# Fitting a minibinder to the helices of TraD

How do you bind a surface that is both charged and oily? This mostly helical site on the conjugal transfer protein TraD, from Pseudomonadota, mixes arginines with nonpolar side chains. Covering nonpolar groups is generally favorable, but taking water away from a charge is costly unless a partner replaces it.

Here a 67-residue minibinder is changed by one or two substitutions at a time, and each variant is compared with the best so far, the working design. All structures and binding effects come from computation, not from measurement.

Target sequence: MLRHLSATLAALQRNRAARNRRQAAQARNDMRAWQVERRKRTRHLIELGGLVVKAGIVELTKDDRATIYGALLWISAKLQSHEGERARRSWAAKGRQAFDVEQREEPTGRQLSRRRTPVDPRL

Starting binder: SKYSQVNNFFYQKFLSLLEEDLAKLDDPELKKQILREDRDYVQKETGDYPEGQRVIRIIDSMLERLS

## 1. I34->W

The binder's I34, in its second helix, rests against TraD's W34 and R38. With tryptophan there, predicted affinity decreases sharply. No reliable binding arrangement emerges, perhaps because the double ring is too bulky for the space.

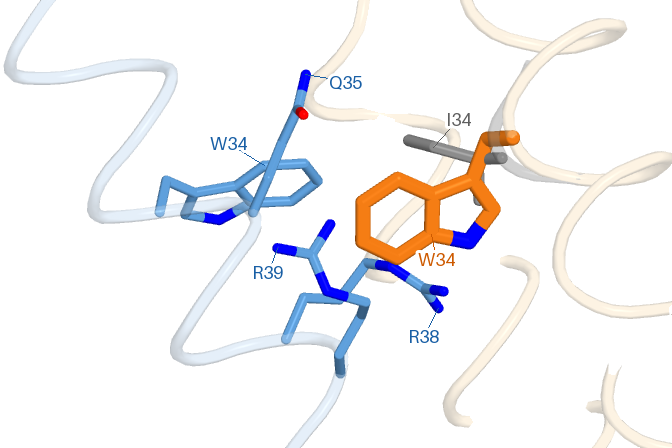
I34->W laid onto the earlier pose, with the old side chain gray, the new one orange, and target W34, Q35, R38 and R39 blue. These views use one predicted model apiece and draw its polar contacts as dashes; a bond that most other predictions lack is treated as absent in the text.

## 2. I34->N

The same isoleucine, next to target W34 and R38, becomes asparagine. This variant comes out far behind in the prediction and cannot be placed with confidence. Asparagine is close to isoleucine in size but polar, which suggests that nonpolar character matters here as well as fit.

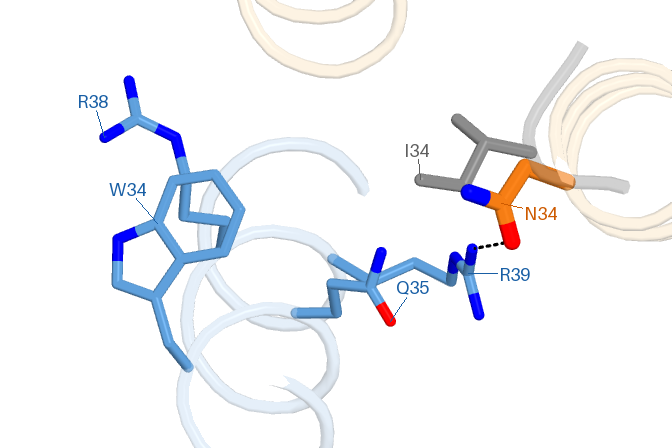
I34->N beside target W34, Q35, R38 and R39.

## 3. E37->W

Tryptophan replaces the binder's E37, which forms a salt bridge from helix 2 to target R39. The predicted effect is negative. The ring lies against R39, but that contact apparently does not repay the lost charge pair. The starting binder remains the working design.

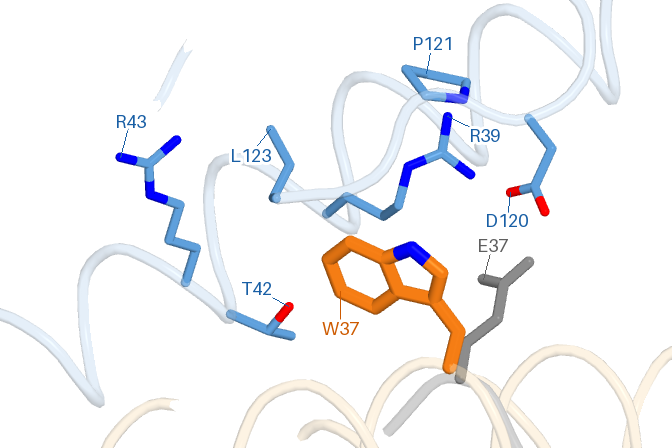
E37->W with target R39, T42 and R43.

## 4. L17->E and E45->N

In the binder's first helix, L17 only grazes target R41, T42 and L45, while E45 in helix 2 just reaches target I46. With both substituted, predicted affinity increases.

The new E17 forms a salt bridge with target R41, and N45 settles against I46. The binder also shifts: its N7 meets target D63, its N8 hydrogen-bonds to the backbone of target G49, and its Q5 loses a backbone bond to D63. The added charge pair is a plausible cause, although neither substitution is tested alone. Both enter the working design.

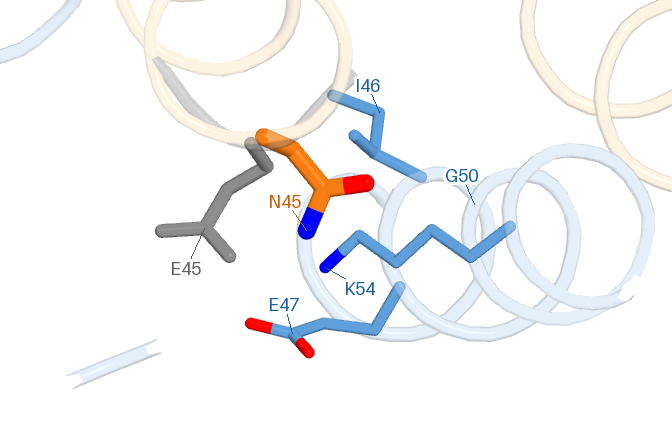
E45->N near target I46, E47, G50 and K54, with the old binder laid onto the new pose.

## 5. F10->P

The binder's F10, near the start of helix 1, now covers target L48, G49 and V52. Proline in its place comes out ahead in the prediction.

The smaller ring touches the same three residues, and the preceding binder loop gains contacts: S4 and N7 hydrogen-bond to target R65, and N7 meets target I68. Proline often suits a helix's first turn, and its rigidity may help position that loop. P10 is carried forward.

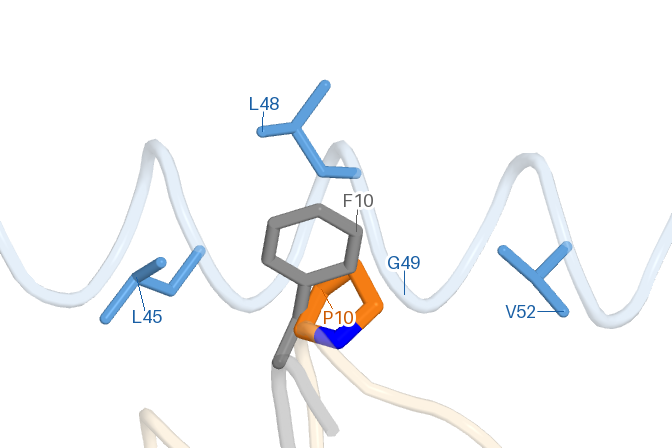
F10->P against target L45, L48, G49 and V52.

## 6. N8->S and Q12->H

The binder's loop residue N8 touches target G49 and V52 and hydrogen-bonds to the G49 backbone. Its Q12, in helix 1, only brushes target R65. Substituting both leaves predicted affinity about the same.

S8 bonds through its backbone to target D63, H12 stays marginal, and binder T46 reaches target K54. Meanwhile the bonds from binder S4 to R65 and N7 to D63 disappear. Gains and losses may cancel, and the working design is unchanged.

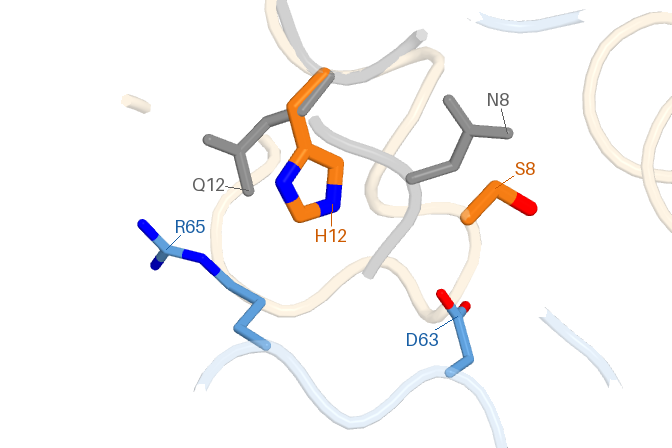
N8->S and Q12->H near target D63 and R65, with the old binder laid onto the new pose.

## 7. L30->F and Y41->F

Both positions lie in binder helix 2. L30 touches target M31, while Y41 lies across target R43, I46 and E47 and hydrogen-bonds to E47. The predicted effect is strongly negative, and there is no dependable pose to inspect. Crowding at position 30, loss of the tyrosine hydroxyl, or both could be responsible.

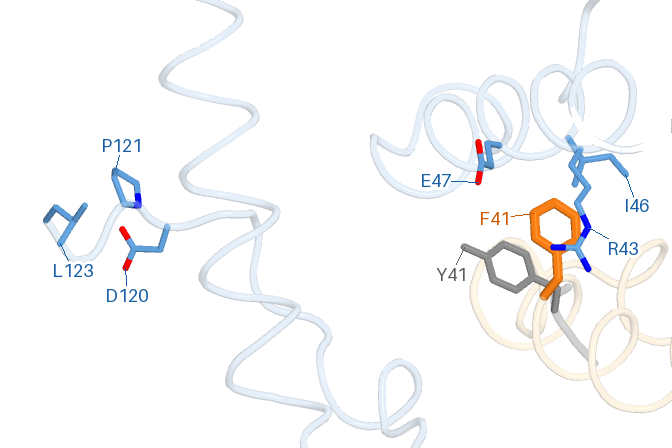
Y41->F beside target R43, I46 and E47.

## 8. T46->V

The binder's T46, in helix 2, sits against target G50 and V53. Valine, similar in shape but without the hydroxyl, comes out about level in the prediction.

V46 keeps only the G50 contact, and the pose shifts. The backbones of binder N8 and F9 take over from N7 in bonding to target D63, and binder S4 lets go of target R65. This region seems to have more than one comparable arrangement. T46 stays.

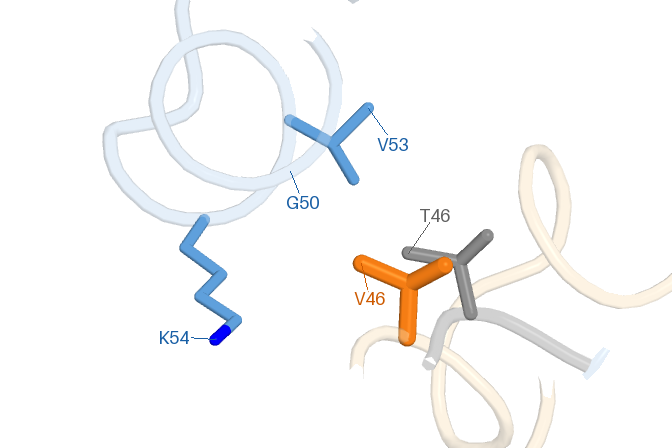
T46->V with target G50, V53 and K54.

## 9. D38->E and Y41->D

On binder helix 2, D38 pairs with target R38, and Y41 contacts target R43, I46 and E47. Predicted affinity decreases steeply with these substitutions, and the binder's placement becomes uncertain. A longer acid might misalign the salt bridge, and aspartate cannot cover what a ring does, but the two effects cannot be separated.

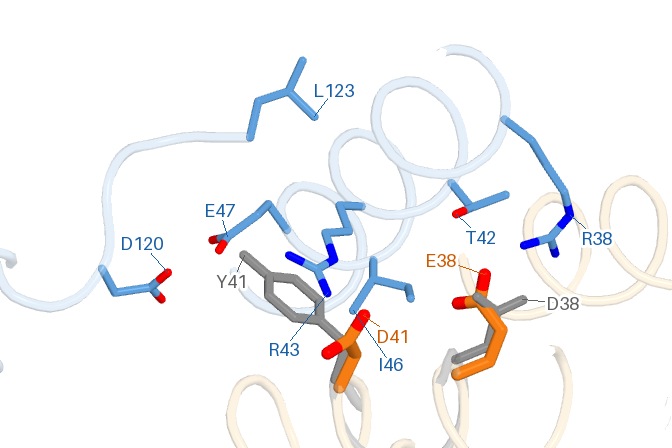
D38->E and Y41->D laid onto the earlier pose, near target R38, T42, R43, I46 and E47.

## 10. N45->K

Lysine replaces the binder's N45, which leans on target I46 from helix 2. The predicted effect is positive. K45 keeps that contact and also reaches target E47. No salt bridge is seen, but a long chain with a positive tip plausibly suits a nonpolar residue next to an acid. K45 joins the working design.

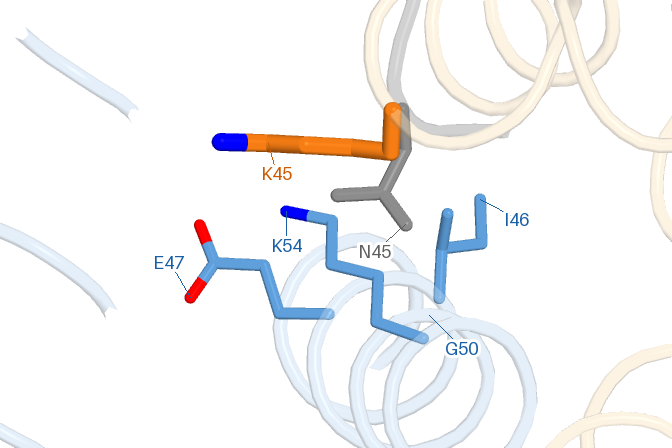
N45->K near target I46, E47, G50 and K54.

## 11. I34->R

The binder's I34, still against target W34, becomes arginine. The variant falls far behind in the prediction. It adopts a different pose, in which the new arginine lies against target R39, positive charge beside positive charge. Together with the tryptophan and asparagine results, this points to a position that needs a compact, nonpolar side chain.

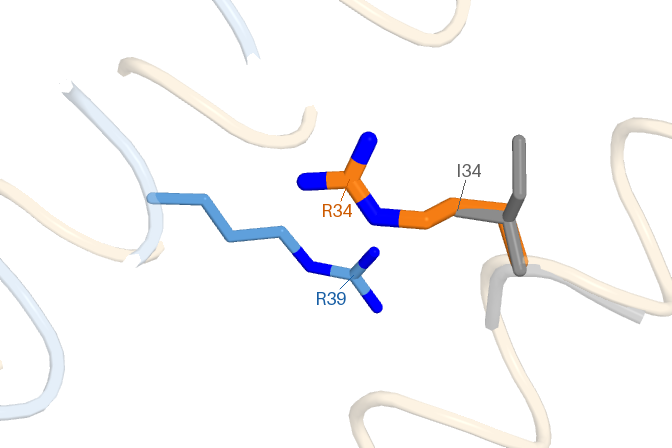
I34->R beside target R39, with the old binder laid onto the new pose.

## 12. F9->E

At the start of binder helix 1, F9 nestles against target R65, I68 and L72. Glutamate here decreases predicted affinity. It finds no lasting contact, even with R65, while binder N7 loses target I68 and P10 loses target V52. This patch likely rewards nonpolar coverage more than an opposite charge.

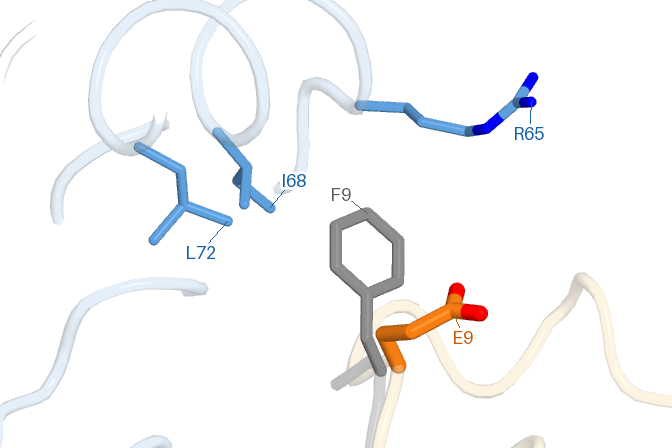
F9->E with target R65, I68 and L72.

## 13. N7->Y

The binder's loop residue N7 hydrogen-bonds to target D63 and R65 and touches R65 and I68. Exchanging it for tyrosine has a negative predicted effect.

Y7 merely rests on D63, binder S4 loses its bond to R65, and F9 leaves target L72. Variants 6 and 8 give up N7's bonds to D63 at no clear cost but gain others, so the trouble here may be bonds lost without replacement.

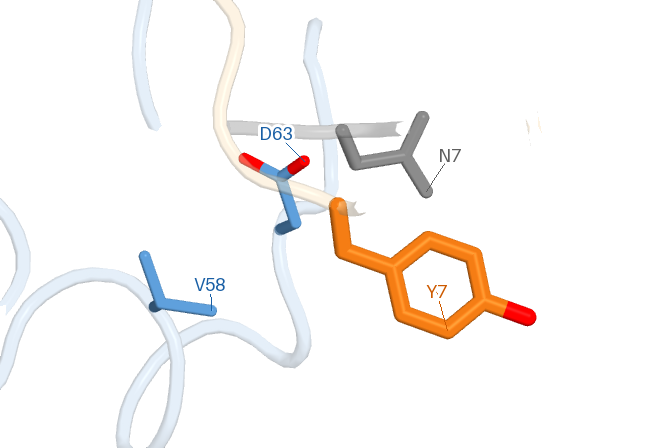
N7->Y near target V58 and D63, with the old binder laid onto the new pose.

## 14. Y41->F and E51->T

The binder's Y41 spans target R43, I46 and E47, and its E51, in helix 3, lies along target V53 and V58. The double substitution comes out behind in the prediction.

F41 keeps R43 and I46 but loses E47 and the hydrogen bond, while T51 retains only V53. Either loss could matter. The setback is milder than in variant 7, which shares Y41->F, hinting that L30->F contributes there.

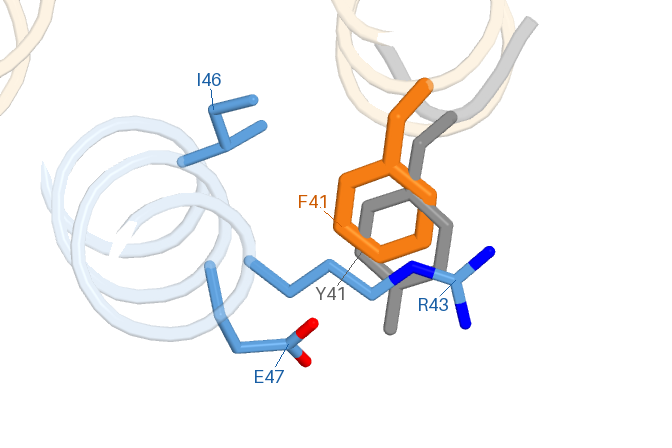
Y41->F against target R43, I46 and E47.

## 15. Y41->D and K45->R

A helical turn apart, the binder's Y41 and K45 both touch target I46 and E47, with Y41 also on R43. When they become aspartate and arginine, predicted affinity decreases.

The drop comes despite new salt bridges from D41 to target R39 and R43, and from R45 to target E47. Exposed charge pairs compete with water and may be worth less than the tyrosine's packing, though neither substitution can be blamed alone.

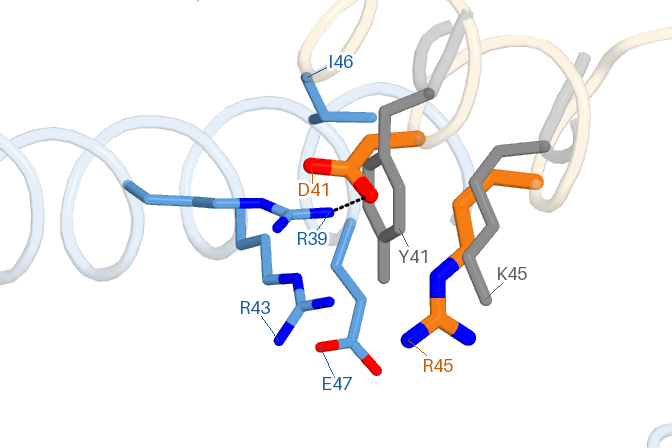
Y41->D and K45->R among target R39, R43, I46 and E47.

## 16. E51->V

This time the binder's E51, which contacts target V53 and V58, changes by itself. The predicted effect is negative. Valine hardly reaches V53, and binder N7 and F9 both lose target I68. Like threonine in variant 14, valine may simply be too short to span the gap.

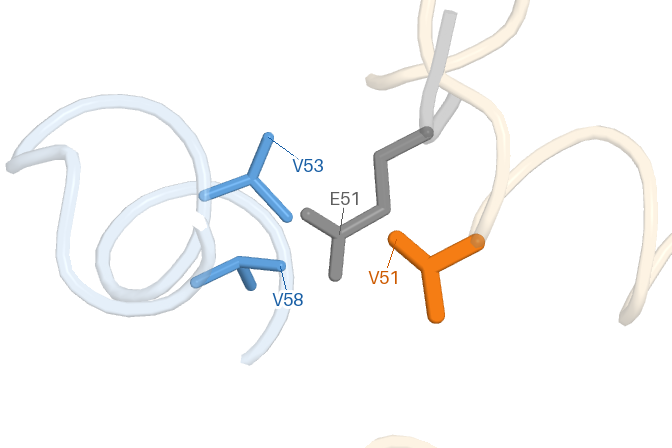
E51->V beside target V53 and V58.

## 17. S4->W and P10->I

The binder's loop residue S4 bonds through its backbone to target R65, and P10 sits on target L48, G49 and V52. With both enlarged, the variant comes out behind in the prediction.

W4 makes no stable contact, and I10 touches target L45 in place of V52. Binder N7 loses its hydrogen bonds, although Y11 and Q12 gain bonds to target G50 and R65, respectively. Removing proline may unsettle the loop, but so might adding tryptophan.

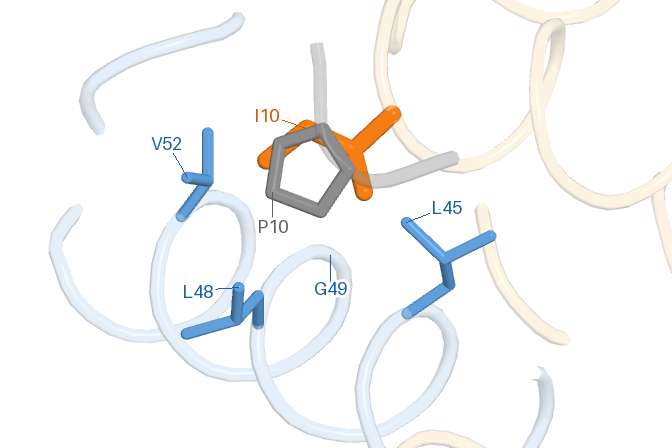
P10->I against target L45, L48, G49 and V52.

## 18. F9->M

Methionine replaces the binder's F9, the ring on target R65, I68 and L72. Predicted affinity decreases. M9 only skims L72, and binder N7, P10 and E51 lose packing as well. Since both glutamate and nonpolar methionine fall short, the ring's broad, rigid shape probably matters.

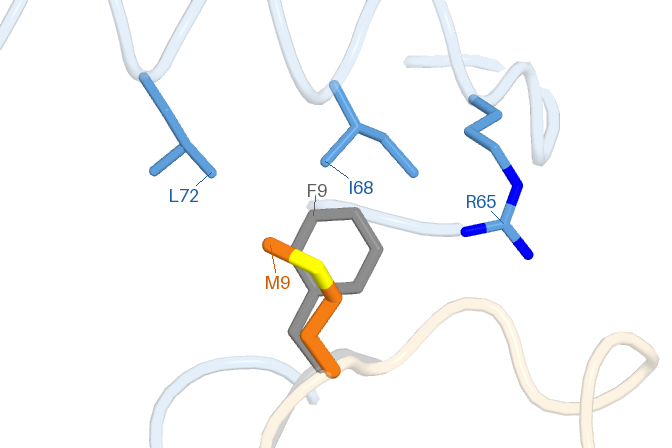
F9->M near target R65, I68 and L72.

## What TraD wants from a binder

The best design is variant 10, which carries F10->P, L17->E and E45->K, the last by way of asparagine. It comes out far ahead of the start in the prediction, with a confidently modelled interface.

Final binder: SKYSQVNNFPYQKFLSELEEDLAKLDDPELKKQILREDRDYVQKKTGDYPEGQRVIRIIDSMLERLS

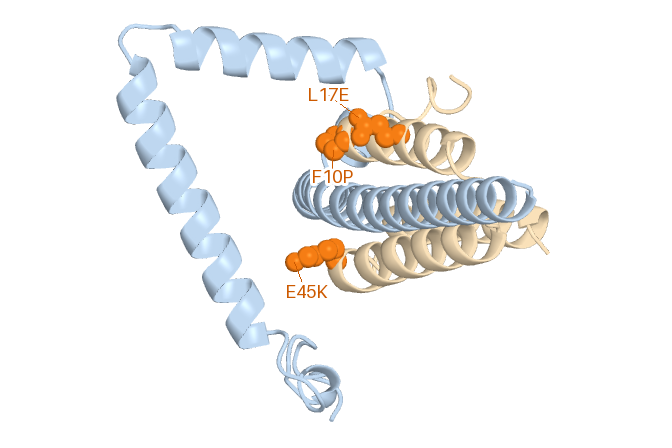
The final complex, with TraD pale blue, the binder pale orange, and side chains that differ from the start as orange spheres.

The predictions favor acids facing TraD's arginines: binder E17 at R41, D21 at R38 and R41, E37 at R39, and D38 at R38. Alongside these, they favor closely fitted nonpolar groups: a compact isoleucine at binder position 34 against target W34, an aromatic ring at 9 against target I68 and L72, and proline at 10 over target G49. Binder Y11 and F14 also cover the area around target I46, though neither is varied.

Elsewhere on the binder, they favor a small hydrogen-bonding residue at 7 and side chains with reach at 45 and 51, here lysine and glutamate. Tyrosine at 41 looks worth keeping, although it is only ever changed alongside another residue.

The predictions argue against bulk, polarity or charge at binder position 34, against losing the ring at 9, and against large aromatics at 7 or 37. They also caution against trading a well-packed side chain for extra salt bridges, even on a surface this rich in arginine.